# A nanobody against a YD repeat-containing protein

The nanobody covered several β-strands of a YD repeat-containing protein from Thermomonosporaceae, along with a short acidic loop and both ends of the target chain.

Target sequence: MGHLLNEPVRTEHDPAGRLTAYEWRGARYAVDRVLKTYGSGDEARVYRVRVTGAEGVAIAELGRDEDRWRLRHVFSA

Starting nanobody: EVQLVESGGGLVQPGGSLRLSCAASGRTISDYNMAWFRQAPGQEREFVAGIVSKIDYTLYADSVRGRFTNSRDNSKNTLYLQMNSLRAEDTAVYYCAAQDINRIGFIDREKSYDYWGQGTLVTVSS

This is the structural model for those sequences.
Amino acid sequence: MGHLLNEPVRTEHDPAGRLTAYEWRGARYAVDRVLKTYGSGDEARVYRVRVTGAEGVAIAELGRDEDRWRLRHVFSA
Amino acid sequence: EVQLVESGGGLVQPGGSLRLSCAASGRTISDYNMAWFRQAPGQEREFVAGIVSKIDYTLYADSVRGRFTNSRDNSKNTLYLQMNSLRAEDTAVYYCAAQDINRIGFIDREKSYDYWGQGTLVTVSS
Repeated sequence: MGHLLNEPVRTEHDPAGRLTAYEWRGARYAVDRVLKTYGSGDEARVYRVRVTGAEGVAIAELGRDEDRWRLRHVFSA
Repeated sequence: EVQLVESGGGLVQPGGSLRLSCAASGRTISDYNMAWFRQAPGQEREFVAGIVSKIDYTLYADSVRGRFTNSRDNSKNTLYLQMNSLRAEDTAVYYCAAQDINRIGFIDREKSYDYWGQGTLVTVSS
């Protein structure tokens, strides 16, 4: 039982390269809004996002290292 | 373990305002994600507003966004719902709900919350 994770996730992006969804443990979460971003402007980034999955609305943090995305935290879901 | 008691409901004219209170006891509200739900007669319980306490983020249902405001007073261990510009469709019994901050669940789903108050009736009528 933890809010802290570090699992790779598949992501979807729009043609402009903006994050639009991620898949975690077989479920898809559509990104409704990026609430906050953290980190330097050139390498790893952390994105706090509000997402809608099949069962409801959740808040999570994703980390990006180049093109690799990981689910870092789940605050609700 | 946590006990919740709602108050502040009553009869109000359309366009009026009410502030609901959810007084908690047994545990500190900072240890819980909390929400308001409402239920009109013959309807399913509907999500109104929920707070993810760890990040102090409030999600509002579309039907109340801009009219209702969640807030907390930790010194009084109380969650408030300020309801402005009330409409007839806001008539319902309003429930306060809570879940341990370490139990993960969707913000807007009633099954995410194990602790519930008894409700307070809000009637918006001429």

All structures and binding effects were computed rather than measured. Numbering runs sequentially along each chain, without an antibody scheme, and residues are the binder's unless assigned to the target.

## The CDR2 and CDR3 footprint

With I104G, G105P and D108N in place, predicted binding was far weaker than for the starting design. In CDR3, I104 had rested against target H3, V74 and A77, while G105 and D108 had hydrogen-bonded to the target backbone at A77 and V57, respectively. The variant could not be placed reliably.

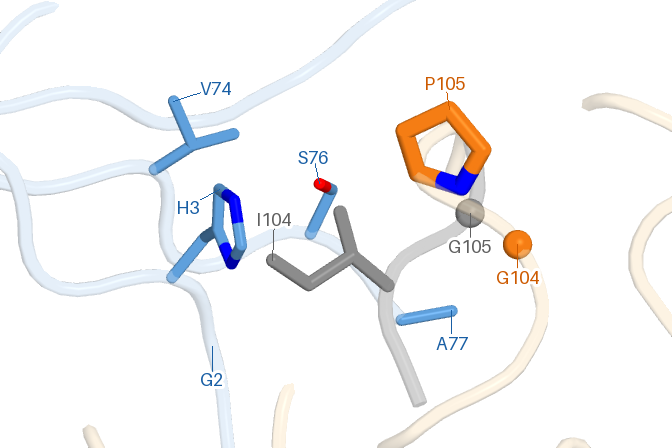
I104G and G105P near target H3, V74 and A77, with old side chains gray, new ones orange and target residues blue. These views use one predicted model apiece and draw its polar contacts as dashes; the text follows the consensus of the predictions, so the two can differ.

In a word, the prediction for K54I, Q99K and G105P was worse, and by a wide margin. K54 had lain against target F75, whereas Q99 had lacked a stable partner. Proline removed the backbone NH at a position bonded to target A77, but the uncertain pose left the cause open.

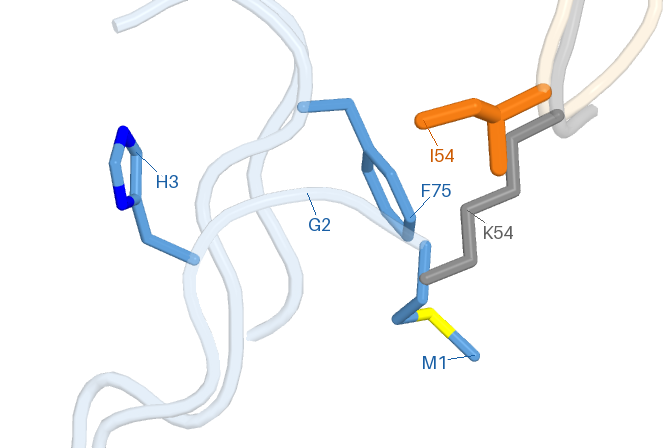
K54I beside target M1, H3 and F75.

Introduced together, Y57F, L59Y, N102Y and F106T severely compromised predicted affinity. No dependable complex emerged. Possible costs included the Y57 hydroxyl, which had bonded to target R50, and the F106 ring, which had spanned target Y29, A77 and E55 through A58.

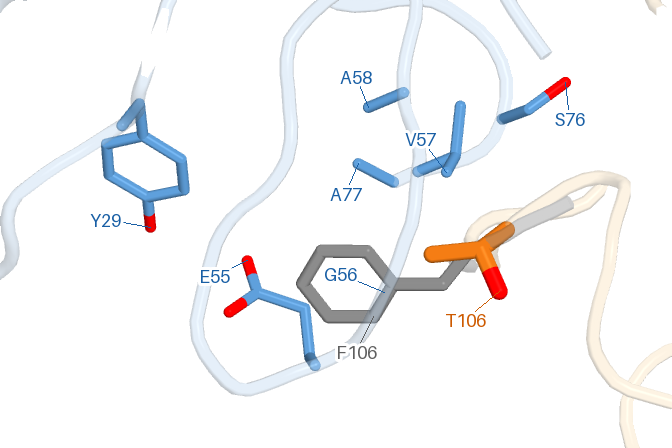
F106T among target Y29, E55, V57 and A58.

In the presence of K54I, I104G and G105P, modelled binding appeared greatly diminished. All three original residues had met the target's C-terminal stretch, between V74 and A77. Their replacements had no trustworthy placement, and the starting design was kept.

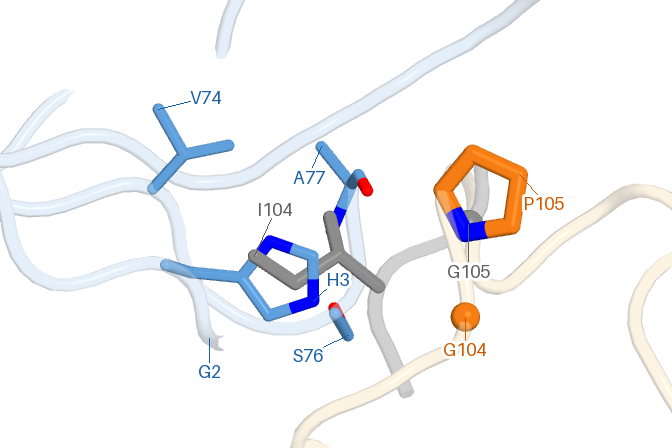
I104G and G105P near target V74, S76 and A77.

Predicted binding of the Q99K, I101F and G105P variant was improved, making it the best design so far. K99 reached target S76 and A77, where a positive charge could suit the chain's terminal carboxylate. Position 105 exchanged its backbone bond to target A77 for nonpolar contact with target V74. F101 found no lasting partner, and I104 and F106 lost some contacts. Proline was thus acceptable here, although no single mutation could be credited.

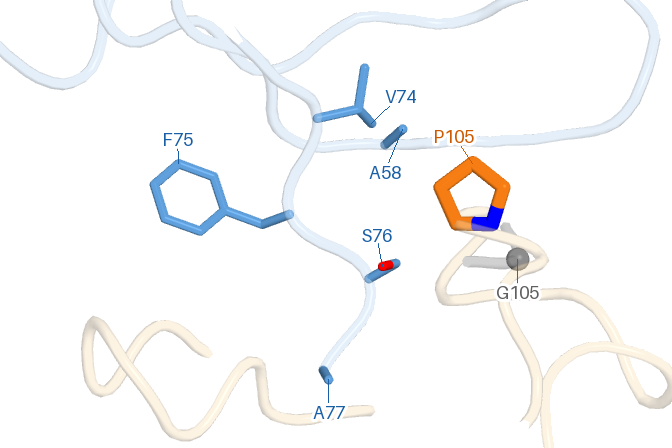
G105P beside target A58, V74 and A77.

## Around the target's acidic loop

For the V52T, N102Y, F106I and D108E variant of this new design, binding was predicted to deteriorate sharply. F106 had covered target E55, G56 and A58, and D108 had bonded to the backbone of target V57. The pose was unresolved, but a branched side chain and a longer acid may have fitted this turn poorly.

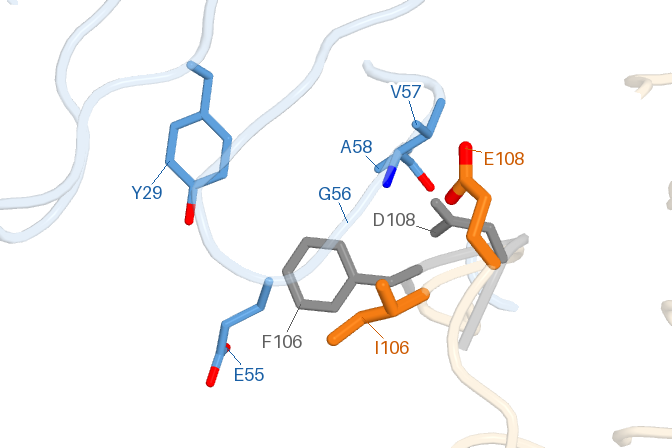
F106I and D108E, laid onto the earlier pose, near target E55, G56 and V57.

With Y57L, F106T, I107V and D108E in place, computed binding was much weaker than for the best design so far, with no reliable pose. The step removed aromatic rings and shortened I107, which, like Y57, had touched target I59. Reduced nonpolar coverage was a plausible cause.

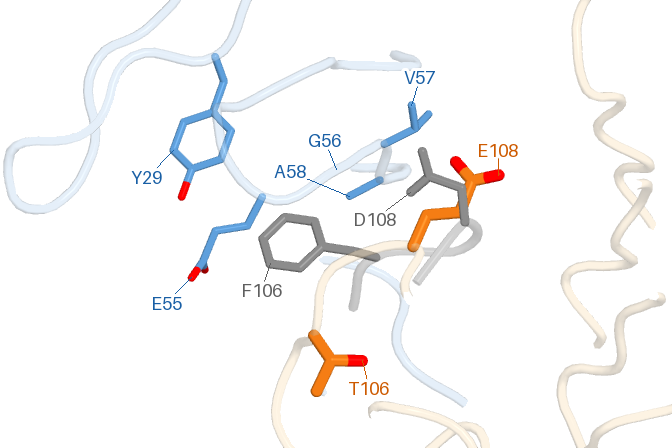
F106T and D108E, laid onto the earlier pose, near target Y29, V57 and A58.

The predicted verdict on N33G, K99N, F106R and R109L was much worse. N33 and K99 had contacted target A77, and R109 had bonded to the backbone of target E55. The variant's position was uncertain, but arginine at 106 evidently did not compensate, despite the acid nearby.

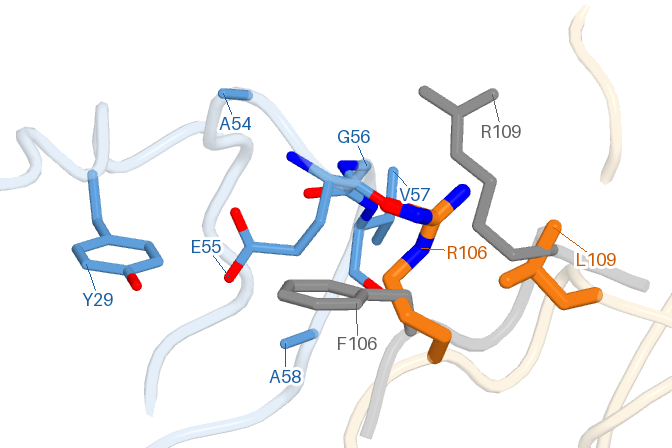
F106R and R109L beside target Y29, A54 and E55.

Introduced into the binder, K54I, D100G, I104G and D108N improved predicted affinity and were carried forward. I54 kept target F75 and added target M1, G100 made no stable contact, and G104 only grazed the target's tail. N108 preserved the bond to the target V57 backbone while removing a negative charge near target E55, perhaps easing repulsion. Elsewhere, N33 gained a bond to target A77 and F106 reached target G53 and V57, while R109 lost its backbone bond to target E55. K54I, I104G and D108N had all appeared in poorer variants, suggesting that their sequence context mattered.

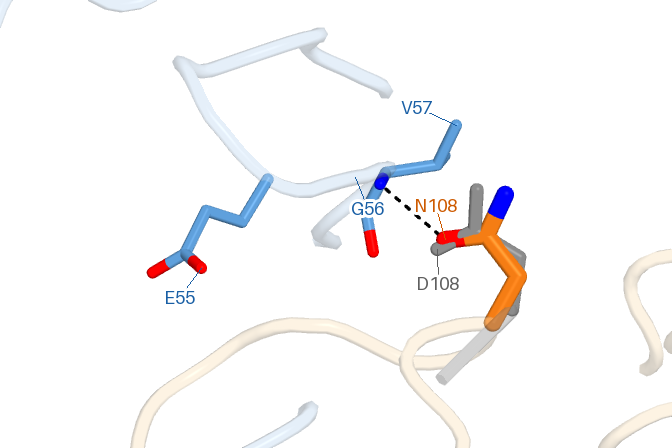
D108N beside target E55, G56 and V57.

## The target's chain ends and adjoining surface

In the presence of D31Y, N33D, I54L and N108H, modelled binding appeared sharply reduced. N33 had bonded to the target backbone at S76 and A77, and N108 at target V57. Aspartate at 33 might have repelled the terminal carboxylate, though no credible pose was available to show this.

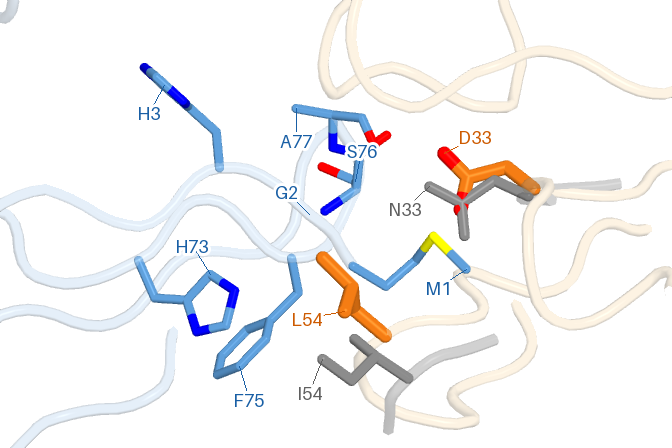
I54L and N33D, laid onto the earlier pose, near target M1, F75 and A77.

In predicted binding, the N33M, I55T, Y57E and P105N variant was badly impaired, and its placement was unclear. Methionine lacked the amide with which N33 had held the target's tail. Polar replacements for I55 and Y57 probably also suited the nonpolar target residues L35, I59 and F75 poorly.

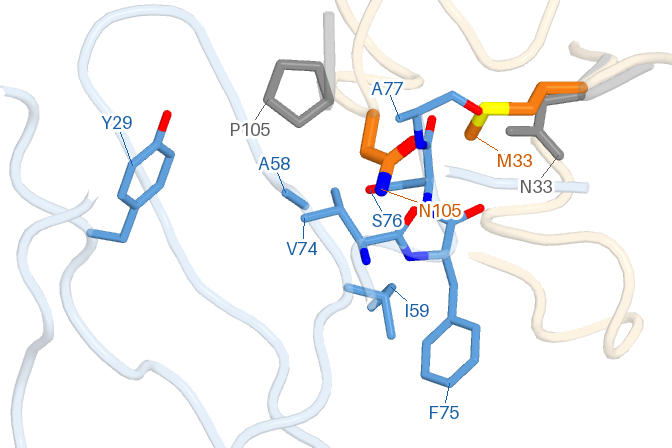
P105N and N33M, laid onto the earlier pose, near target V74, S76 and A77.

For the D31N, L59V, G104N and F106P variant, binding was expected to deteriorate greatly. L59 had leaned on target V57, and F106 had bridged target Y29 and the acidic loop. Proline removed that aromatic surface and constrained the backbone, a possible explanation in the absence of a settled pose.

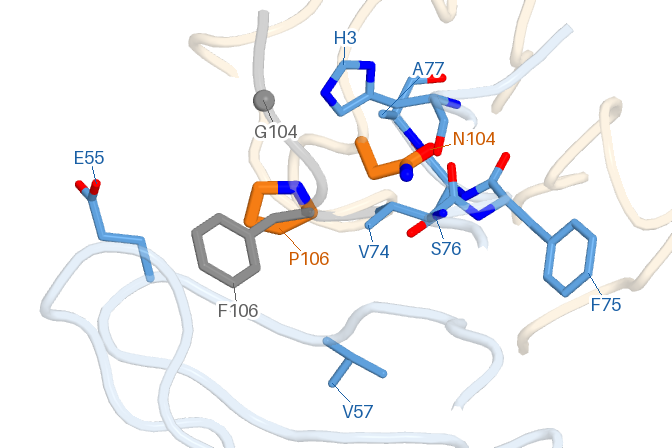
F106P and G104N, laid onto the earlier pose, near target E55, V57 and A77.

With I54V and P105G in place, predicted binding was far weaker than for the best design so far. V54 retained target F75 but no longer reached target M1. G105 lost the backbone bond to target S76, and the bonds from N33 and K99 to the target's tail also disappeared. Glycine's flexibility may have loosened this region.

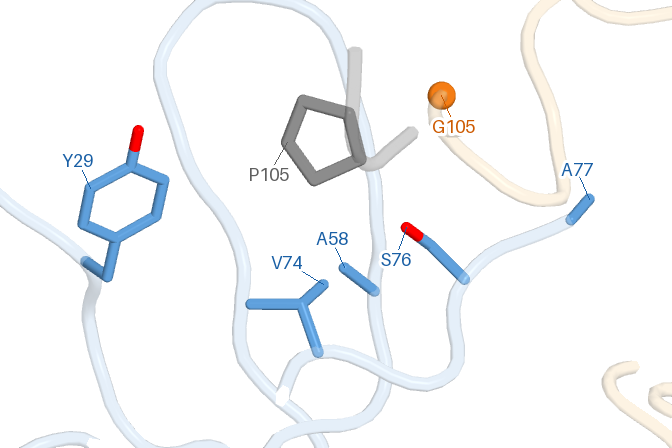
P105G near target A58, V74 and S76.

In a word, the prediction for Y32S and P105V was better, and this became the best design so far. V105 kept the backbone bond to target S76 and nestled against target A58 and V74, a nonpolar patch plausibly suited to its branched side chain. S32 gave up a marginal contact with target M1. K99 traded its bond to target S76 for contact with target A77, and K111 formed a salt bridge with target E55. Neither mutation was tested alone.

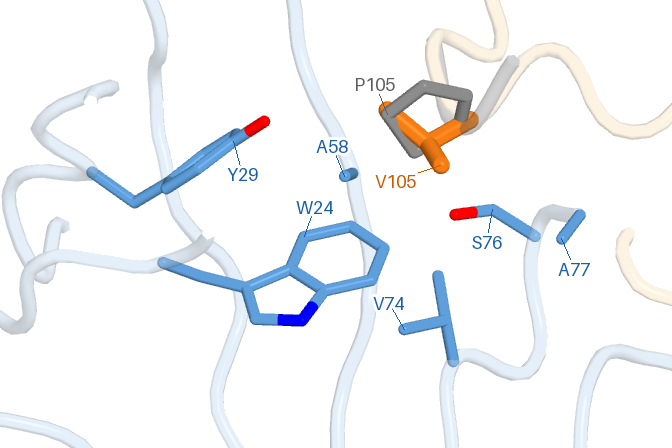
P105V among target W24, Y29, A58 and V74.

Introduced into that design, I54L and R103Y left predicted affinity about the same and were not retained. Leucine met target F75 as isoleucine had, while Y103 replaced a hydrogen bond to target H3 with packing against it. Preserving both partners may explain the tolerance.

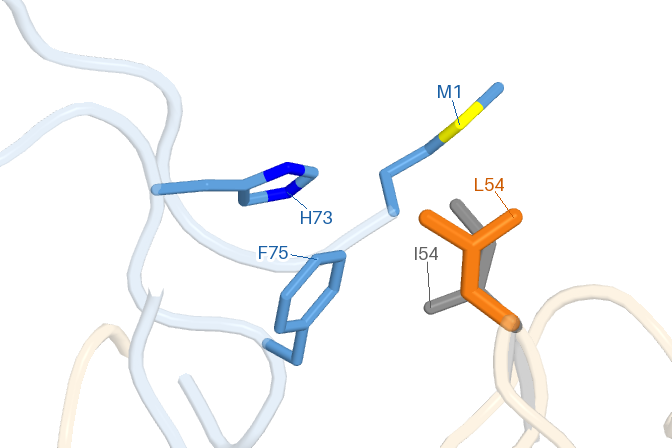
I54L beside target M1, H73 and F75.

In the presence of K99R, V105T and K111R, computed binding appeared greatly diminished. R99 still touched target A77, but R111 lost the salt bridge to target E55. T105 kept its backbone bond yet lost target A58 and V74. Threonine resembles valine with a hydroxyl in place of a methyl group, so polarity may have been unwelcome there.

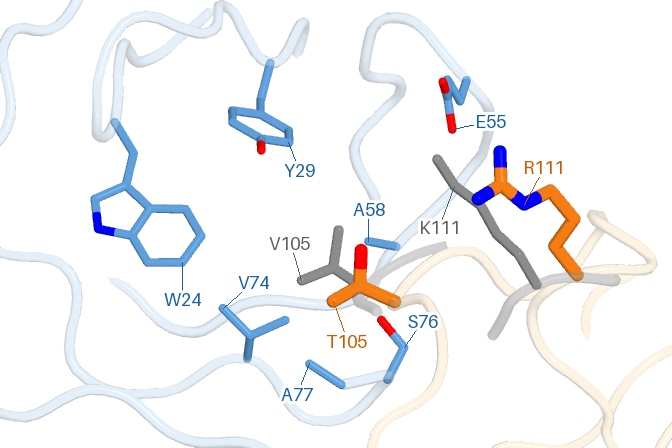
V105T and K111R near target E55, A58 and V74.

## The face of the target's strands

Predicted binding of the D31Y, I55F, L59G and G104L variant was severely impaired. D31 had shared a backbone bond with target M1, and I55 had fitted among target R48, I59 and F75. Phenylalanine may have crowded that site, while G59 had no side chain to offer target V57. The new contacts could not be established.

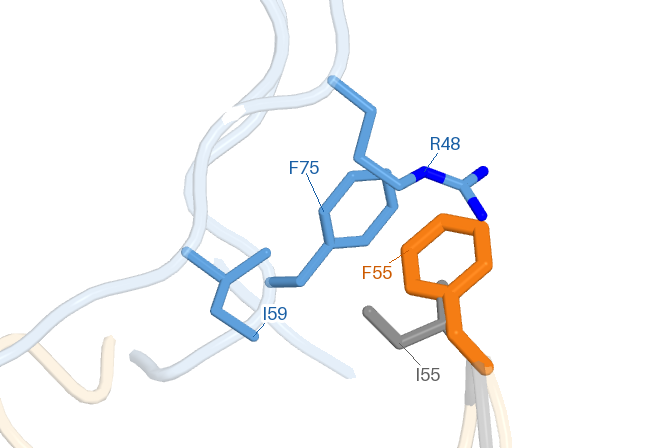
I55F, laid onto the earlier pose, among target R48, I59 and F75.

For the N33S, L59F, F106T and I107K variant, binding was predicted to deteriorate steeply, with no convincing pose. I107 had paired with the backbone of target V57 and lain against target I59 and S76. A charge there was probably costly, as may have been the loss of the F106 ring and N33 amide.

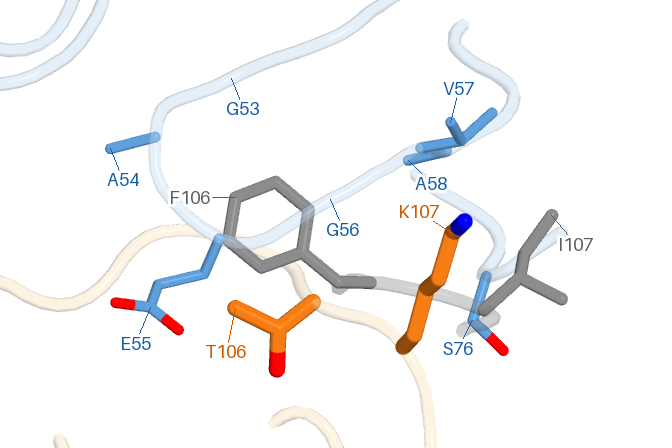
F106T and I107K near target E55, V57 and S76.

## The resulting interface

The best design overall carried Y32S, K54I, Q99K, D100G, I101F, I104G, G105V and D108N. Its predicted binding was far better than that of the starting nanobody, and its interface was modelled with confidence.

Final sequence: EVQLVESGGGLVQPGGSLRLSCAASGRTISDSNMAWFRQAPGQEREFVAGIVSIIDYTLYADSVRGRFTNSRDNSKNTLYLQMNSLRAEDTAVYYCAAKGFNRGVFINREKSYDYWGQGTLVTVSS

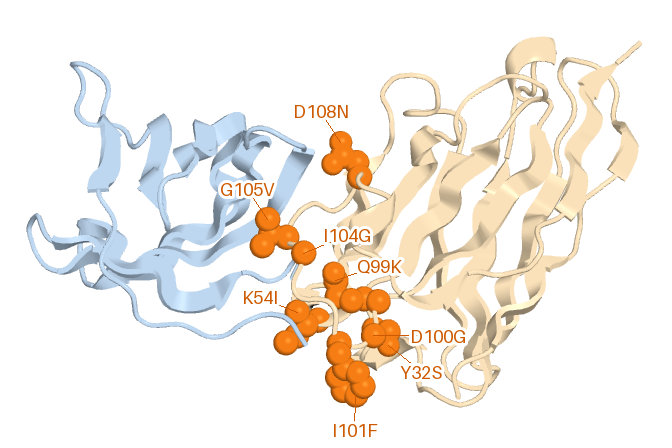
The final complex, with the target pale blue, the binder pale orange and side chains that differ from the start shown as orange spheres.

The predictions favored nonpolar coverage of the target's strands and F75 by binder V52, I55, Y57, L59 and I107, with isoleucine or leucine at 54 and the Y57 hydroxyl directed at target R50. In CDR3, they favored a compact nonpolar residue at 105 against target A58 and V74, and an aromatic ring at 106 across target Y29 and the acidic loop. Around this core, the N33 and N108 amides bonded to target backbone, K99 met the target's C-terminus, and R109 and K111 paired with target E55.

The predictions disfavored variants that replaced F106 or N33, put charges at 57 or 107, or placed threonine or asparagine at 105. Because every step combined mutations, these preferences remained inferences, and several mutations seen in poor combinations later belonged to the best design.